# Design review: a minibinder against Clostridium botulinum small, acid-soluble spore protein H 1

The starting design is a 91-residue helical minibinder that sets its first two helices against strands and loops of its target, small, acid-soluble spore protein H 1 from Clostridium botulinum.

Target sequence: MDASRASQLINSKASYVYCKGKPVIIKSVDESSKMATVQSVDNGATMIAPLNDIRESGVINNQNS

Starting design: PSRRERLEAFAWNMIEFARKNFPALIKNPRMFRQSIFIMMEELAARGLDEYVVILFDEQERLAREYGASPEFLEIIEEARRRFEEIRRARQ

Predicted starting complex, target first:
């Protein structure tokens, strides 16, 4: 996911965002490092993930079986 | 799976994630600091203190293996001190 789109989705509940197939909410974005702070929807855990590991729901539907 | 099994799976997933992300994080001390503090706090909040120690030990080993600058080792030491403060505050 690019940094501009990730920034638009900060704290969004209207779009499902996934990190390694797990639903997350984006809490902040660091454009210089290409990383985001995300919170797991399932267990509330916060972690930092590379933007390349973060997908919107449309991508999940197209790629996962 | 049991509640304990889910907690341990969560902890190992976080530790594995930290290991895989380490090469990207050592390029940016600010992001490395945020990452290790966030992961320490998430594990401690769930009563997974032994996994906090494992996290710190693995990150220190990786920092030495990669020849990371001294500031990364200092960040890990700062996180260890913060973790001890959190543990003491729960008593």
């Amino acid at each position: 996911m690019d940094a501009s789109r990730a920034s638009q989705l900060i704290n969004s509940k209207a779009s499902y965002v996934y990190c390694k197939g797990k639903p997350v909410i984006i809490k902040s974005v660091d454009e210089s490092s290409k990383m985001a702070t995300v919170q797991s929807v399932d267990n509330g855990a916060t972690m930092i993930a590379p933007l390349n590991d973060i997908r919107e729901s449309g991508v999940i539907n197209n790629q996962n079986s | 799976p049991s509640r304990r099994e889910r907690l341990e799976a969560f902890a190992w997933n976080m530790i594995e994630f930290a290991r895989k992300n380490f090469p990207a994080l050592i390029k940016n001390p600010r992001m490395f600091r945020q990452s290790i503090f966030i992961m320490m706090e998430e594990l401690a909040a769930r009563g997974l203190d032994e996994y906090v120690v494992i996290l710190f030990d693995e990150q220190e080993r990786l920092a030495r293996e990669y020849g990371a600058s001294p500031e990364f080792l200092e960040i890990i030491e700062e996180a260890r001190r913060r973790f001890e403060e959190i543990r003491r505050a729960r008593q």

All structures here are computer models, and all effects on binding are predicted from them rather than measured.

On binder helix 1, F10 rests against target N43 and A45, F17 against target I48 and A49, and L25 against target M35. Binder N21 hydrogen-bonds to the backbone of target I48 and touches P50.

On helix 2, binder R30 forms a salt bridge with target D30, while M31 lies among target D30, S33, M35 and I48. Binder S35 and I38 also meet target I48, and I38 extends to T46. Binder E42 sits against target A45 and T46, hydrogen-bonding to both the backbone and side chain of T46. Binder R46 hydrogen-bonds to the backbone of target N43.

Each mutant is built on and compared with the current lead, initially the starting design. All mutations are in the binder.

## Q34M/I38M/E42Y

The Q34M/I38M/E42Y mutant ranks lower than the starting design and is set aside. Binder Q34 only grazes target I48, but the other two mutations replace residues seated on target T46. Tyrosine may be unable to reproduce the hydrogen bonds of E42, though the mutant has no reliable pose and no single mutation can be blamed.

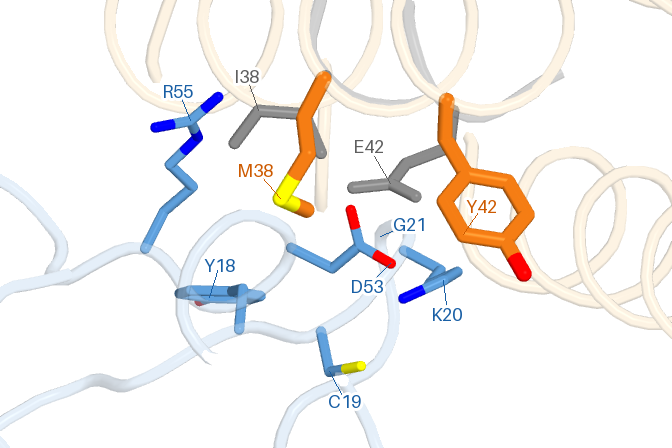
I38M and E42Y with the old binder laid onto the new pose, showing old side chains in gray, new ones in orange and target Y18, C19, K20, G21, D53 and R55 in blue. Only one of the repeated predictions is pictured each time, with dashes for its possible hydrogen bonds; the discussion ignores those that don't recur across predictions.

## F17I/I38V/E42Q

With F17I/I38V/E42Q, computed binding goes down, so the starting design stays. F17I removes the ring lying on target I48 and A49, I38V shortens the side chain covering target T46 and I48, and E42Q removes a charge beside T46. Reduced packing is a plausible cause, but the new contacts are uncertain and the three effects cannot be separated.

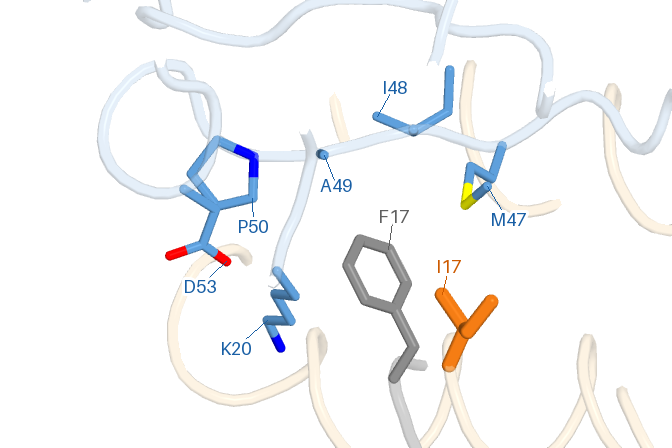
F17I shown with target K20, M47, I48, A49, P50 and D53.

## N28L

N28L gives a predicted loss and is not kept. Binder N28 lies in a loop and only brushes target S33, and the mutant cannot be placed with confidence, so contacts explain little. Asparagine adopts turn conformations more readily than leucine, which may matter for this loop.

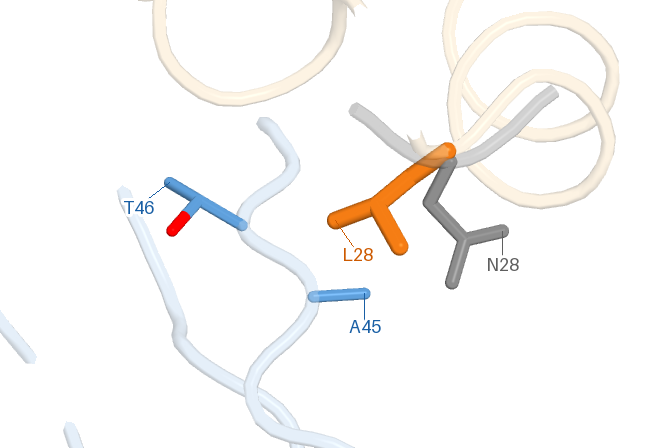
N28L with target A45 and T46, the old binder overlaid on the new pose.

## F10Y

F10Y leaves computed binding about the same, and F10 stays. The mutation adds a hydroxyl to the ring that rests on target N43 and A45. Either aromatic residue seems acceptable, although the mutant's pose is too uncertain to show where tyrosine sits.

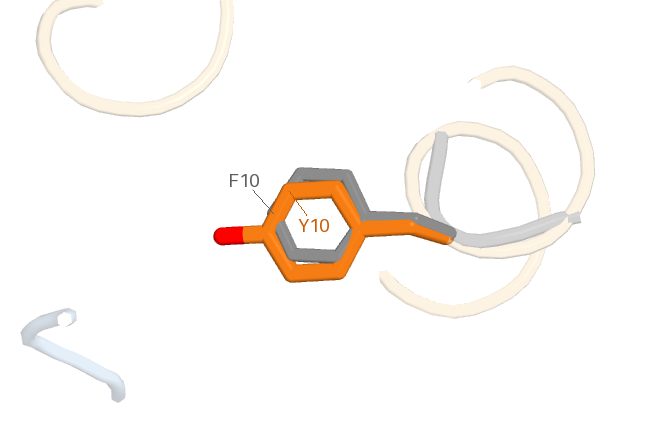
F10Y with the old binder laid onto the new pose and no target residue near enough to draw.

## K20Y/E42Q

K20Y/E42Q brings a large predicted gain and becomes the current lead. Binder K20 has no steady contact with the target, whereas Y20 lies against target K20 and hydrogen-bonds to it. A ring can cover the aliphatic part of a lysine, and the swap may also relieve repulsion between two positive charges.

Binder Q42 keeps the packing and backbone hydrogen bond at target T46, but gives up the side-chain bond and the A45 contact. Binder I38 also loses its contact with target I48. This mutant alone cannot divide the credit between its two mutations.

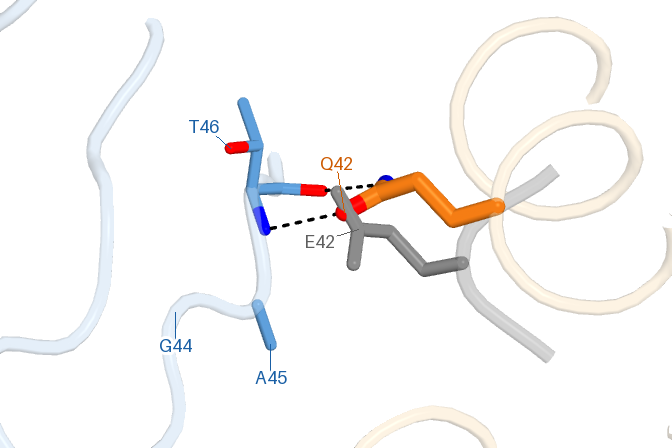
E42Q beside target G44, A45 and T46.

## Y20K/Q34I

Y20K/Q34I ranks far lower than the current lead and is dropped. It removes the tyrosine that engages target K20 and puts a branched side chain at binder position 34, on the fringe of target I48. Returning a lysine to the vicinity of another lysine could be costly, but there is no dependable pose, and Q34I may contribute.

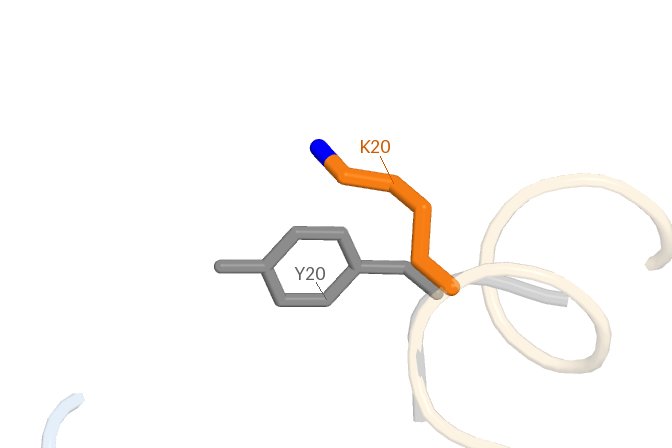
Y20K with the old binder overlaid on the new pose, where no target residue is close enough to appear.

## Q34M/I38Y

Q34M/I38Y is predicted to weaken binding greatly, leaving the current lead in place. Binder I38 sits against target T46, where a tyrosine may be too large, though the mutant's contacts are unresolved. Methionine, valine and tyrosine at position 38 all appear in lower-ranking mutants, always alongside other mutations, so the case for isoleucine is only suggestive.

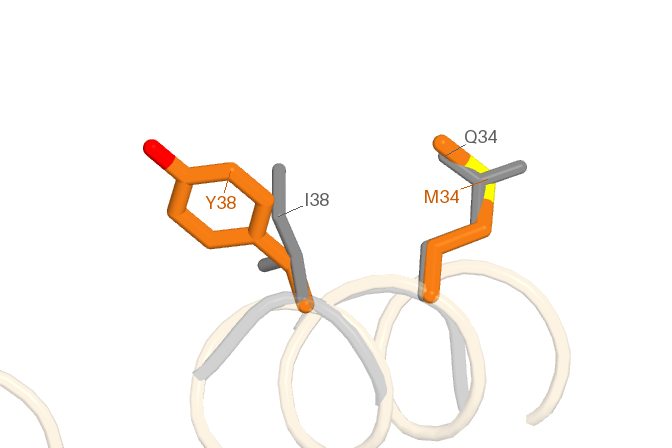
I38Y and Q34M with the old binder laid onto the new pose and no target residue within drawing range.

## Q42E

Computed binding goes down sharply with Q42E, and Q42 is retained. This single reversion shows that the predictions strongly prefer glutamine when binder Y20 is present. Q42 hydrogen-bonds to the backbone of target T46, while the mutant has no trustworthy pose. A neutral amide can both donate and accept hydrogen bonds, and it may cost less than a carboxylate to bury against a strand.

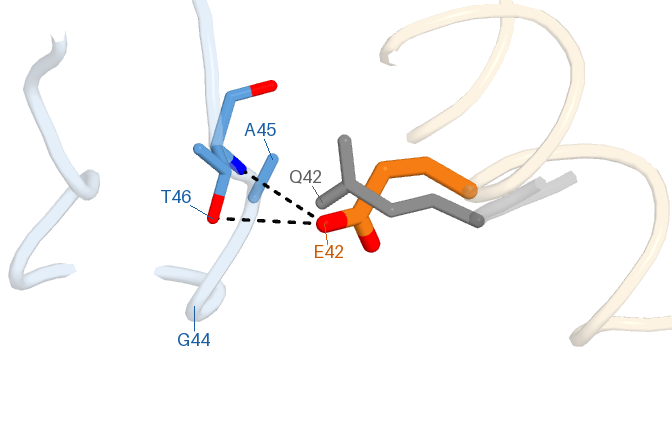
Q42E shown with target G44, A45 and T46.

## Y20K/E60A

Y20K/E60A produces a large predicted loss and is not carried forward. Binder E60, on helix 3, has no lasting target contact, so losing the interaction between binder Y20 and target K20 is the likelier cause. That agrees with Y20K/Q34I, although neither mutant isolates Y20K or yields a reliable pose.

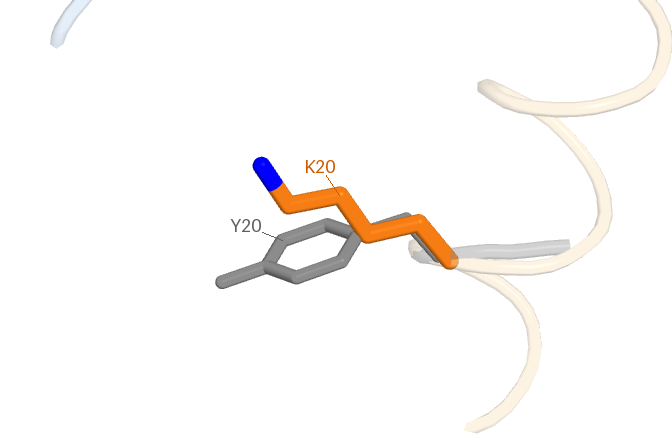
Y20K with the old binder superposed on the new pose and no target residue close enough to show.

## M39G

The M39G mutant ranks far lower, so M39 stays. Binder M39 makes only a glancing contact with target M47, and glycine makes no steady one. Elsewhere, binder N28 gains contact with target S33 as binder M31 loses it, and binder I38 regains target I48. These small shifts do not explain so large an effect. Glycine favors helices much less than methionine does and may destabilize helix 2.

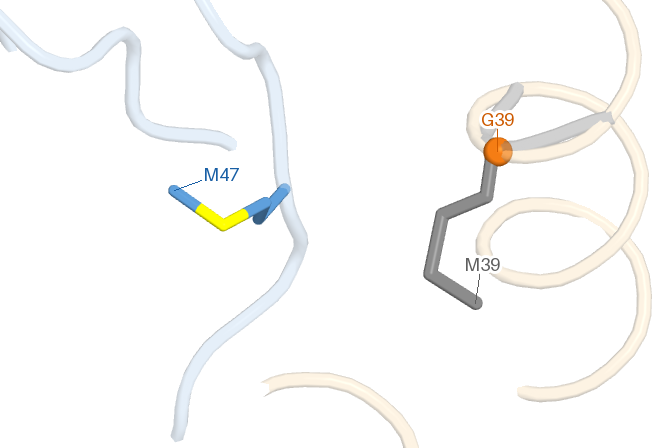
M39G beside target M47.

## Y20M

Y20M makes little difference to computed binding, and the current lead keeps Y20. Methionine still lies against target K20 but makes no hydrogen bond to it. Binder M14 also loses contact with target M47, and binder M31 with target S33. The result suggests that an uncharged side chain packing against the lysine matters more than the tyrosine hydroxyl.

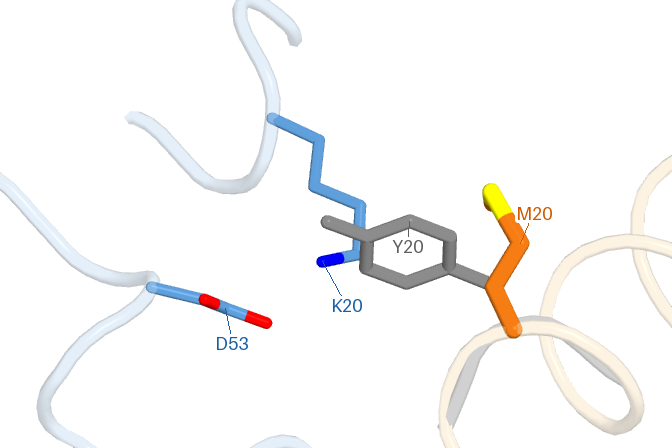
Y20M shown with target K20 and D53.

## F17D

F17D ranks slightly higher and becomes the current lead. In the preceding lead, binder F17 rests on target C19, M47 and A49. Aspartate trades that packing for a salt bridge with target K20. The small margin may mean that the charge pair only just outweighs the lost hydrophobic contact.

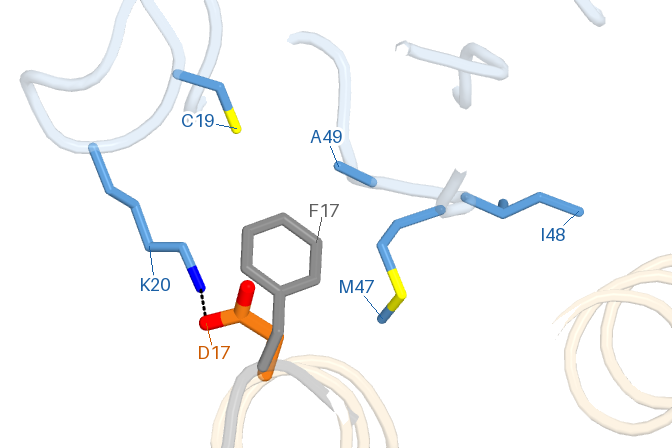
F17D with target C19, K20, M47, I48 and A49.

## D17F/Q42E/A44I

For D17F/Q42E/A44I, computed binding falls steeply, and the mutant is set aside. The salt bridge from binder D17 to target K20 gives way to packing on target M47, I48 and A49. Binder E42 recovers its contact with target A45 and its bond to the T46 side chain, while position 44 makes no steady contact as either residue.

Elsewhere, binder I38 regains target I48, and binder R46 bonds to the backbone of target N43. Binder F10, M14 and Y20 lose their packing on target N43, M47 and K20, respectively. Given its effect alone, Q42E is the main suspect, even though glutamate makes extra contacts here.

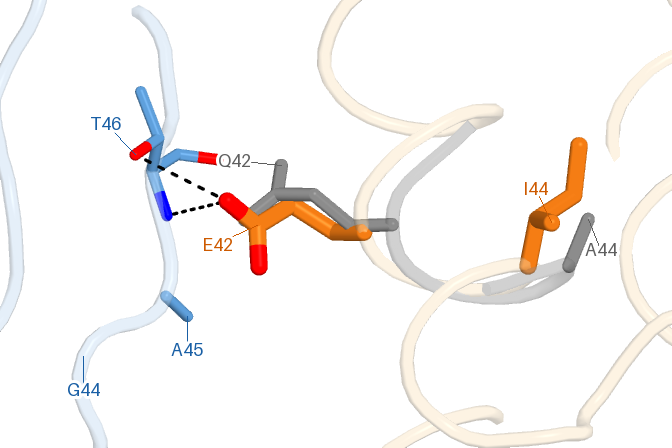
Q42E and A44I with target G44, A45 and T46.

## F10Y/A24S

F10Y/A24S ranks about level with the current lead, and neither mutation is adopted. Binder Y10 covers target N43 and A45 as phenylalanine does, and S24 touches target P50 as alanine does. The contact of binder M14 with target M47 and the salt bridge from binder R30 to target D30 both drop out, with no evident net cost. Neither added hydroxyl finds a hydrogen-bond partner on the target.

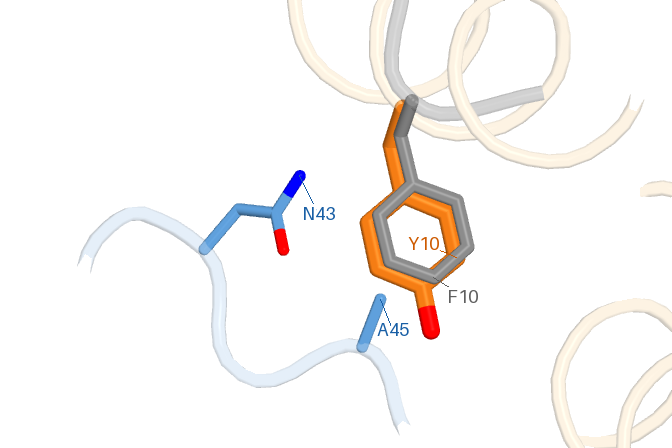
F10Y beside target N43 and A45.

## N13D/N21F/N28S

N13D/N21F/N28S is predicted to strengthen binding and becomes the current lead. At binder position 21, a hydrogen bond to the backbone of target I48 is exchanged for a ring that spreads across target C19, K20, A49, P50 and D53. Binder D13 just reaches target N43, where N13 has no steady contact, and S28 brushes target S33 as N28 does. The broad packing of F21 is the most plausible source of the gain, but no mutant isolates it.

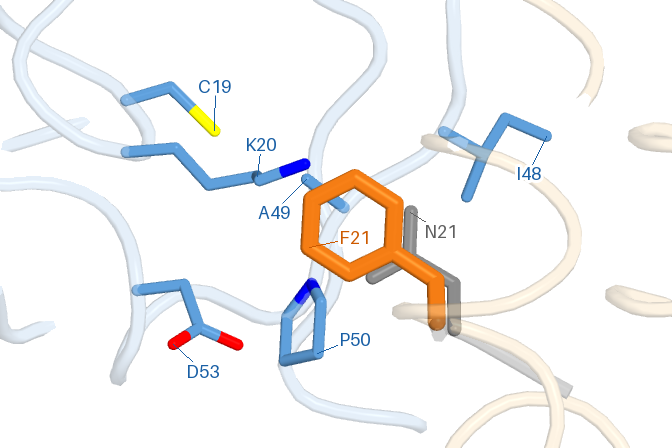
N21F with target C19, K20, I48, A49, P50 and D53.

## The final design: N13D/F17D/K20Y/N21F/N28S/E42Q

This last lead is the best of the series. It ranks far higher than the starting design, and its interface is predicted with confidence.

Final sequence: PSRRERLEAFAWDMIEDARYFFPALIKSPRMFRQSIFIMMEQLAARGLDEYVVILFDEQERLAREYGASPEFLEIIEEARRRFEEIRRARQ

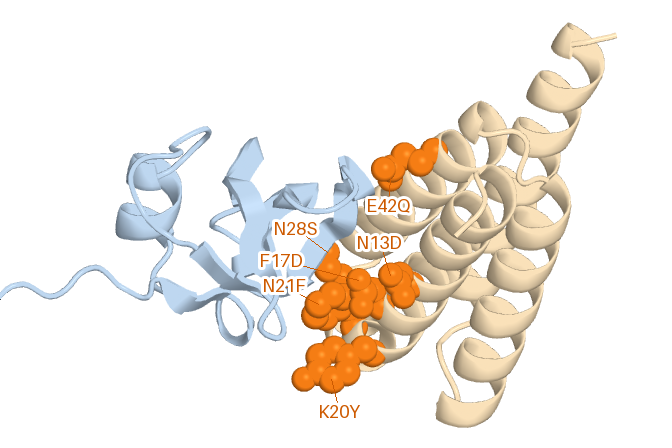
The whole final complex, with the target in pale blue, the binder in pale orange and side chains that differ from the start as orange spheres.

## What this target wants from a binder

The predictions favor a helix 1 that surrounds target K20. An aspartate at binder position 17, slightly preferred to phenylalanine, forms salt bridges with target K20 and K22 in the final model. Position 20 does well with tyrosine or methionine against target K20. Phenylalanine at 21 appears to suit the adjoining surface around target C19, A49 and P50. Around these, position 10 accepts phenylalanine or tyrosine, and position 24 appears to accept alanine or serine.

On helix 2, the clearest predicted preferences are for glutamine over glutamate at 42, against the backbone of target T46, and methionine over glycine at 39. In the final model, binder M14 and M39 cover target M47, binder L25, M31 and S35 cover target I48, and binder I38 meets target T46. Binder R30 pairs with target D30 and hydrogen-bonds to S32, though the salt bridge may be dispensable.

The predictions argue against glutamate at binder position 42, glycine at 39 and leucine at 28, each tested alone. Lysine at 20 and replacements for Q34 or I38 also look unfavorable, on the weaker evidence of combined mutations.